# Fitting a minibinder to a CoA-binding protein

An exposed phenylalanine projects from a helix of the target, a CoA-binding protein from Methanosarcinaceae. Around it lies a patch of tryptophan and isoleucine side chains, rimmed by basic residues. The starting design, a 63-residue minibinder, laid its first two helices across this patch. All structures and binding changes described here were computed rather than measured.

Target sequence: MATKQEEFWKRDNFAVITDGTKPALKWAIDELRKRDKNIYVVDLSEKPASGSLTSISDLPDKVENVIIGITTTEPARIIEELAAKGITDFWVHWKTDTCDVEHLTYDPELDIITGRCPMMYLGKSMSIHGFHRIIARSLGKY

Starting binder sequence: MPLSEEEKEEAIRNMRELYEEIKKEKGAKEARKEVREFFEDEVGDVPNYDELKRKFKKEFSKN

The two are predicted to dock like this:
Amino acid sequence: MATKQEEFWKRDNFAVITDGTKPALKWAIDELRKRDKNIYVVDLSEKPASGSLTSISDLPDKVENVIIGITTTEPARIIEELAAKGITDFWVHWKTDTCDVEHLTYDPELDIITGRCPMMYLGKSMSIHGFHRIIARSLGKY
Amino acid sequence: MPLSEEEKEEAIRNMRELYEEIKKEKGAKEARKEVREFFEDEVGDVPNYDELKRKFKKEFSKN
Repeated sequence: MATKQEEFWKRDNFAVITDGTKPALKWAIDELRKRDKNIYVVDLSEKPASGSLTSISDLPDKVENVIIGITTTEPARIIEELAAKGITDFWVHWKTDTCDVEHLTYDPELDIITGRCPMMYLGKSMSIHGFHRIIARSLGKY
Repeated sequence: MPLSEEEKEEAIRNMRELYEEIKKEKGAKEARKEVREFFEDEVGDVPNYDELKRKFKKEFSKN
């Protein structure tokens, strides 16, 4: 039986919301493309990558699941705006959740995964998973 | 909770394994760059990891 974290990655149409500050999101984009997923990247950095969207308002209606890894703006606002468009499934990258994101996790209409790095599920997970477990234990979160 | 010596060594082994995975795809130069960026992002804001940072630098200072 697959966990909801495992099920998240089985969809076909993803949006990735990045600001360039999290290396793991770059790896996740690369891996999802290798898996032939349909990926829409919104780059909120000051110098967006060529070919990226620059606003979440530009995302097409077919997007099913959204990965968010940003540190320069509040991720809860991204979730709220996309939820108003009917999106219910979100992944907020390890260590980028906020108090406002935590409050949104209580909304029964939303499925928000926090505290996990996408690469624990998309790549060879032993090295990244082992590293995160050690860091999480040292921070009192394990 | 401070990391034990064994936990610090395990964390470095994990970064070595990640390096080898990336190296197979992108070569050694890019692998060192990406592993360093990941490591620094993961531990850069956490106090009390000075020895872990030194062990990482020692492990990955080779060209």

That phenylalanine, target Phe131, was enclosed by binder Ala11, Asn14, Met15, Phe38, Phe39 and Glu42. Each mutant was built on the best design so far, called the baseline, and compared with it.

## The N-terminus and helix 2

The mutation M1G was flagged as probably neutral for predicted affinity. Binder Met1 had formed a backbone-to-backbone hydrogen bond with target Ser138, and glycine kept this bond, which needs no side chain. The baseline stayed as it was.

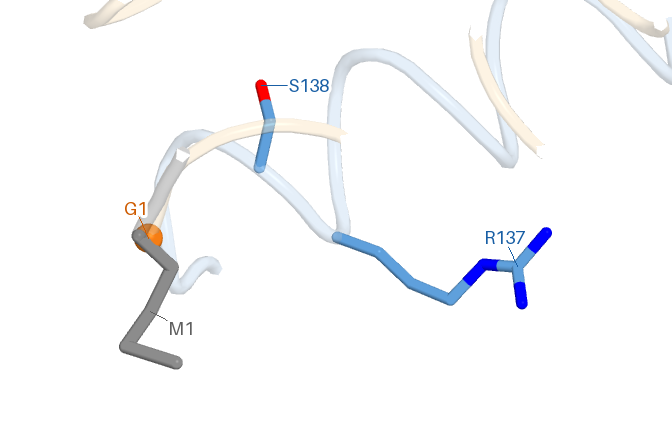
M1G beside target Arg137 and Ser138, with the old side chain in gray, the new one in orange and target residues in blue. Throughout, dashed lines are the polar contacts of just the one model drawn; the text goes by what most predictions agree on, which may be fewer bonds.

With F38Y, the binder was expected to bind about as tightly as before. In helix 2, Phe38 had rested against target Trp27, Phe131 and His132. Tyrosine still met Trp27 and Phe131 and now hydrogen-bonded to His132. The new bond may only have repaid the cost of taking a hydroxyl out of water, and the mutation was not kept.

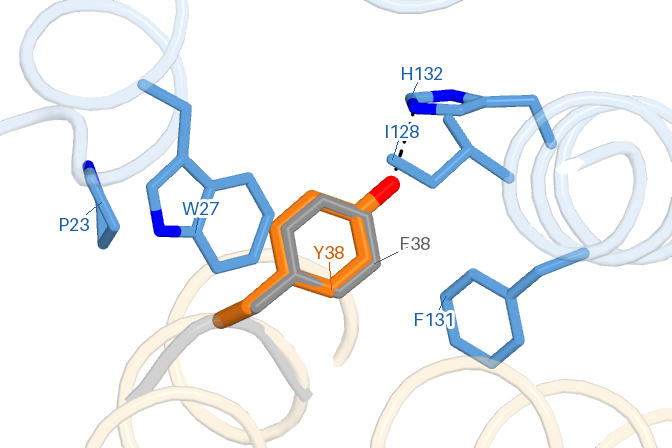
F38Y among target Trp27, Phe131 and His132.

With E42R/Y49F in place, predicted binding was weaker than for the baseline. Glu42, in helix 2, had hydrogen-bonded to target Trp94 and His132 and made a backbone hydrogen bond with Lys95, whereas Tyr49, in helix 3, had no steady contact. The mutant could not be placed reliably on the target. A long cation near target Lys95 was a plausible cause, though the mutations were not separated.

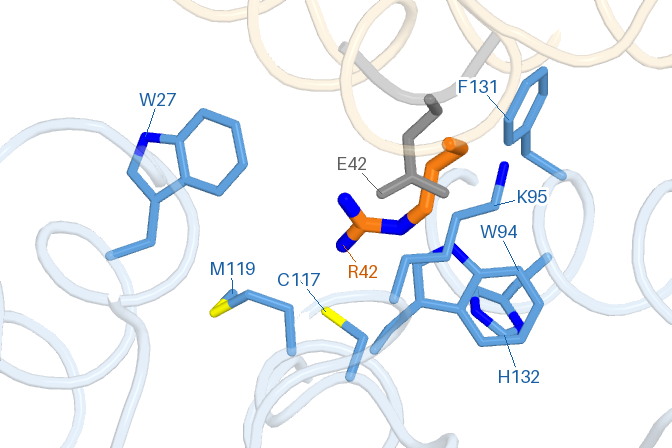
E42R near target Trp94, Lys95, Phe131 and His132.

D41R/Y49I was flagged for a possible loss of predicted affinity. Asp41, in helix 2, had lain against target Pro23 and formed a salt bridge with Lys22, while binder Tyr49 again had no partner to lose. No dependable pose emerged. Arginine would turn attraction to the lysine into repulsion, but isoleucine might also have disturbed helix 3.

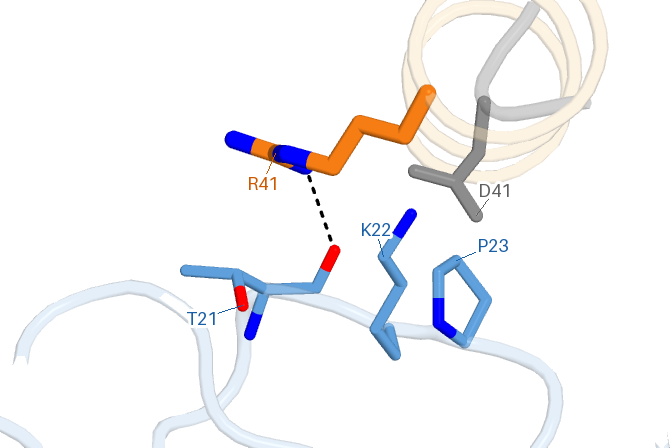
D41R beside target Thr21, Lys22 and Pro23.

## Helix 1 and the rim of the patch

With M1G/N14L, the binder was expected to bind more tightly. In helix 1, Asn14 had touched target Ser127, Gly130 and Phe131, and leucine settled against Ser127 and Gly130. Binder Gly1 kept its backbone bond to target Ser138, while binder Pro2 and Glu7 gained contacts with target Arg137. Since M1G alone had been neutral, N14L was the likely cause. A glycine leaves a shallow hollow on a helix, which leucine may cover at less cost than a polar amide. This mutant became the baseline.

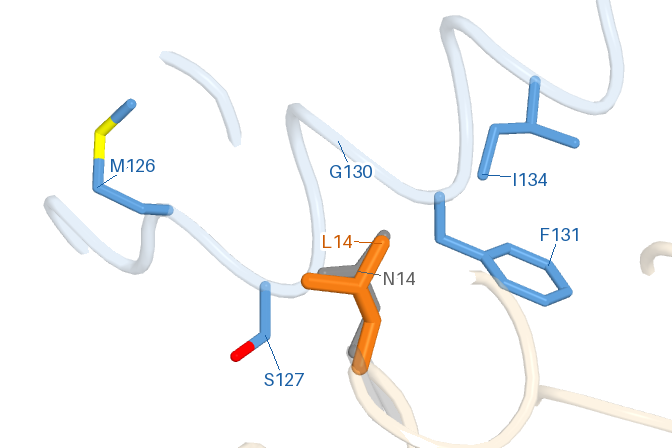
N14L facing target Ser127, Gly130 and Phe131.

With D41P in place, modelled binding fell below that of the new baseline. The complex was too uncertain to inspect, but proline cannot reproduce the aspartate's salt bridge to target Lys22 and tends to distort helices. Both replacements of binder Asp41 had removed its negative charge, suggesting that the charge mattered.

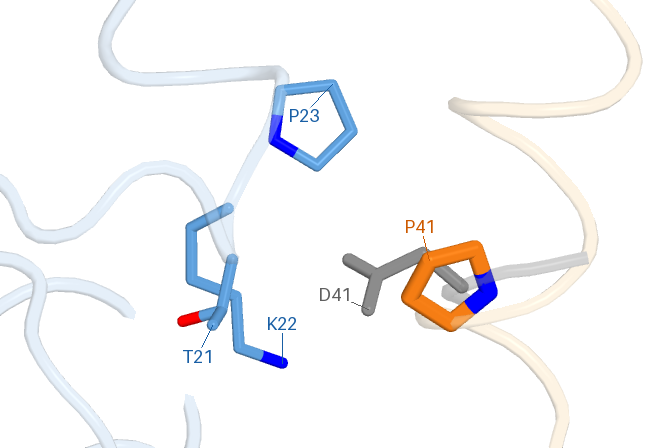
D41P next to target Thr21, Lys22 and Pro23.

L3Y/D45Q was flagged for a large loss of predicted affinity. Leu3, in the binder's N-terminal loop, had nestled against target Ile134 and Ser138. Asp45, in the loop after helix 2, had paired with target Lys95 and touched Leu139. The mutant found no convincing placement. Crowding by tyrosine, loss of the salt bridge, or both could have been responsible.

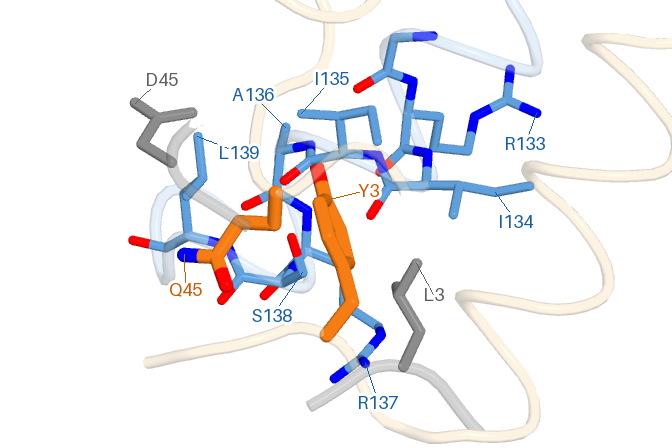
L3Y/D45Q laid onto the earlier design's pose, near target Ile134, Ser138 and Leu139.

With L3D/L14K, the binder was expected to bind far less tightly. One leucine had covered target Ile134 and Ser138, the other Ser127 and Gly130. No trustworthy complex was obtained. Charged groups are costly to bury, so either mutation might have disrupted this largely nonpolar fit.

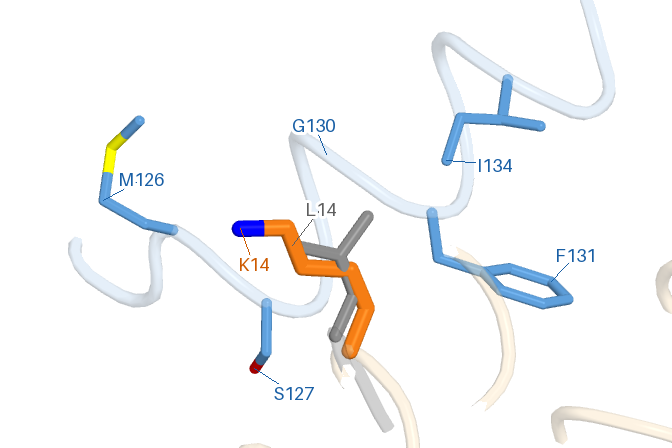
L14K near target Ser127, Gly130 and Phe131.

With A11R/E21T in place, computed binding was much weaker than for the baseline. In helix 1, Ala11 had sat directly against target Phe131, and Glu21 had hydrogen-bonded to target Ser125. The new contacts could not be assigned. Arginine probably lacked room where a methyl group had fitted, although the shorter threonine may have contributed.

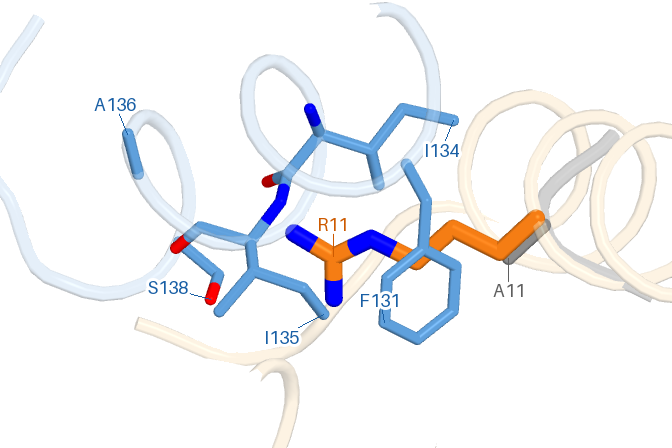
A11R laid onto the earlier design's pose, beside target Phe131, Ile134 and Ile135.

## The aromatic center

R32L/F38Y was flagged for a possible gain in predicted affinity. Position 32, in helix 2, made no steady target contact before or after. Binder Tyr38 stayed against target Trp27 and Phe131 but lacked the phenylalanine's contacts with Ile128 and His132. Binder Glu42 traded its hydrogen bond to target His132 for a salt bridge with Lys95. F38Y had been neutral in the starting design, so the gain might have come from Leu32 or from the combination, and the contacts did not settle which. Both mutations entered the baseline.

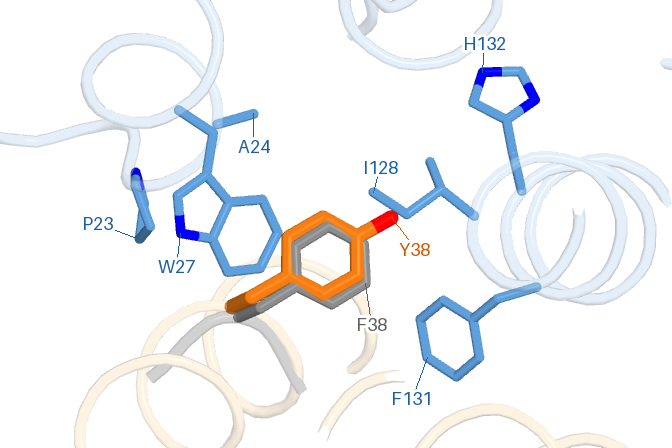
F38Y surrounded by target Trp27, Ile128, Phe131 and His132.

With E42S, the binder was expected to bind less tightly. Serine kept the backbone hydrogen bond with target Lys95 and the contact with Phe131, but lost the salt bridge and the interactions with Trp94. Binder Tyr49 gained a hydrogen bond to target Ser138, while the binder's N-terminal region lost contacts with target Ile134 and Arg137. Position 42 appeared to need glutamate's reach and charge.

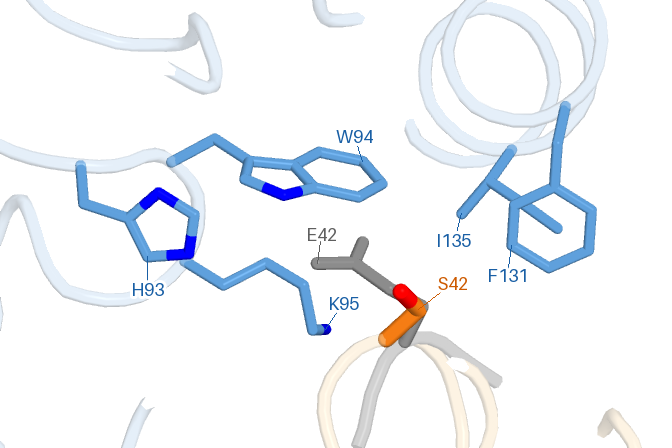
E42S beside target Trp94, Lys95 and Phe131.

With L14I/E42P in place, predicted binding was far weaker than for the baseline. Binder Leu14 had by then been touching target Phe131 as well as Ser127 and Gly130, and Glu42 had held target Trp94 and Lys95. The mutant's position was unresolved. Proline removed the carboxylate and may have bent helix 2, while β-branched isoleucine may have suited helix 1 less well.

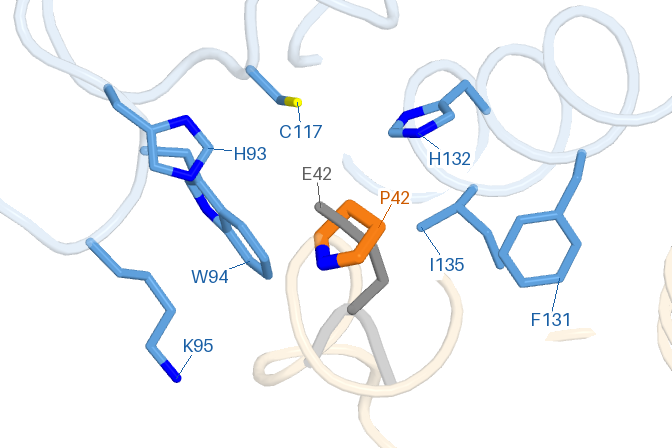
E42P near target Trp94, Lys95 and Phe131.

## Beyond the contact surface

Y49K was flagged for a possible rise in predicted affinity. Neither tyrosine nor lysine at this helix 3 position touched the target steadily, so the contacts offered no explanation. The mutation was carried forward.

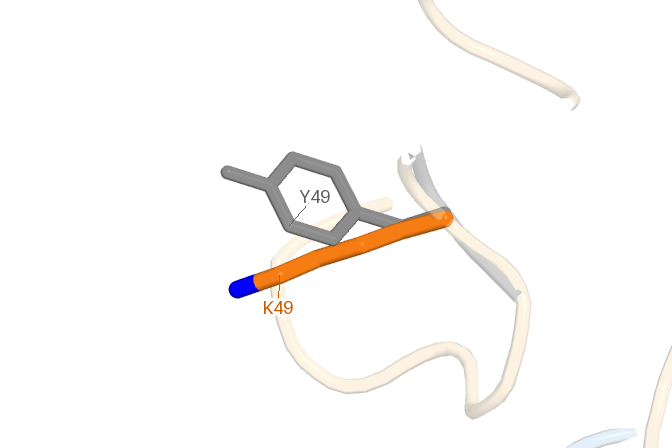
Y49K, with no target residue close enough to be drawn.

With E40L/S61D, the binder was expected to bind more tightly. Position 40 in helix 2 and position 61 in helix 3 lacked lasting target contacts in both designs. An effect on the binder's own fold was conceivable, but neither mutation could be credited alone. The pair joined the baseline.

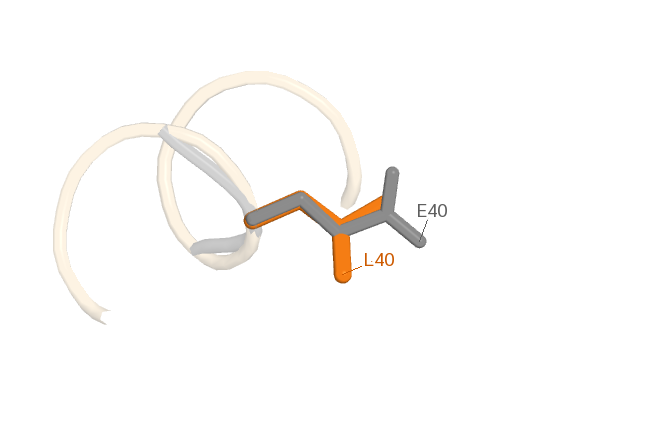
E40L, with no target residue near enough to show.

## Around target Trp27

With E37T/Y38I in place, modelled binding was much weaker than for the baseline. In helix 2, Thr37 touched target Pro23 as glutamate had, but Ile38 met only Pro23, where tyrosine had spanned Trp27 and Phe131. Binder Leu18, Glu34 and Asp45 also lost interactions. The missing aromatic ring seemed the likelier cause, though it was not tested alone.

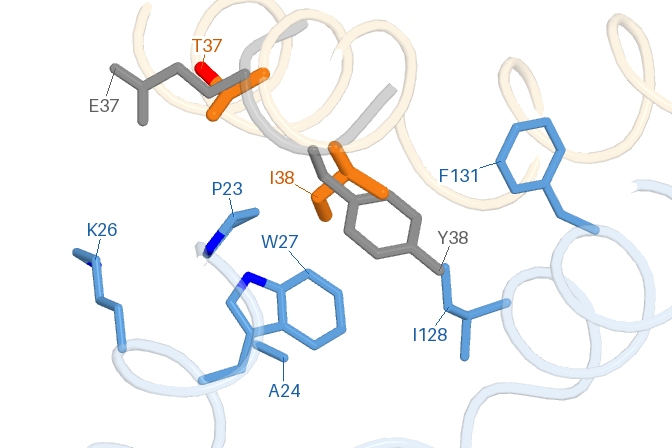
E37T/Y38I facing target Pro23, Trp27 and Phe131.

L18N was flagged for a possible drop in predicted affinity. In helix 1, Leu18 had lain against target Trp27 and Ile128, and asparagine retained only Ile128. Binder Tyr38 gained a contact with that isoleucine, apparently too little to replace the nonpolar cover on the tryptophan. The baseline was retained.

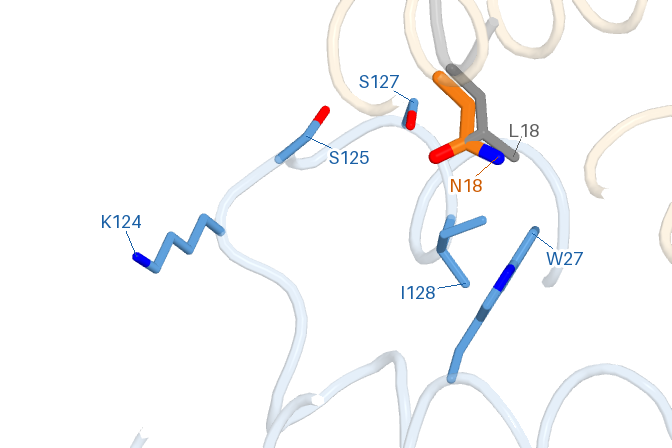
L18N beside target Trp27 and Ile128.

## What the target asks of a binder

The best design carried M1G/N14L/R32L/F38Y/E40L/Y49K/S61D. It was predicted to bind far better than the starting design, with a confidently modelled interface.

Final binder sequence: GPLSEEEKEEAIRLMRELYEEIKKEKGAKEALKEVREYFLDEVGDVPNKDELKRKFKKEFDKN

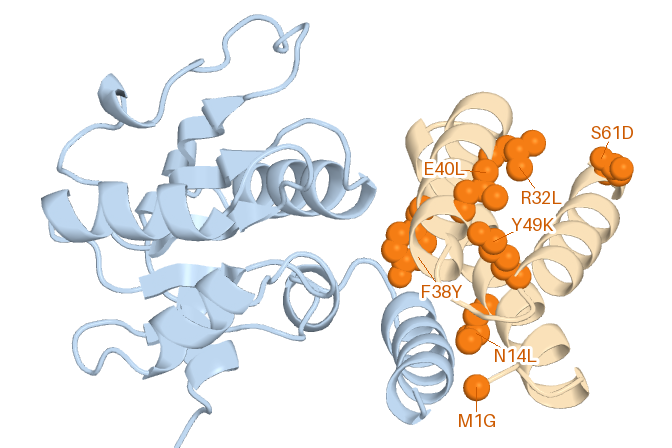
The final complex, with the target in pale blue, the binder in pale orange and side chains that differ from the start as orange spheres.

The predictions favored a close, largely nonpolar cover over target Phe131, Trp27 and their neighbors. The binder supplied it with leucines at positions 3, 14 and 18, a small alanine at 11, and an aromatic ring, phenylalanine or tyrosine, at 38. At the rim they favored acidic binder residues: Asp41 for target Lys22, Glu42 for Trp94 and Lys95, and Asp45 for Lys95. The evidence for positions 3, 11 and 45 came only from double mutants and was less certain.

The predictions disfavored mutants that put charged or polar groups in place of those leucines, added bulk at 11, removed the ring at 38, stripped the rim acids or introduced proline into helix 2. Binder positions without steady target contacts, such as 32, 40, 49 and 61, featured in several predicted gains and were worth varying, even though the interface could not explain why.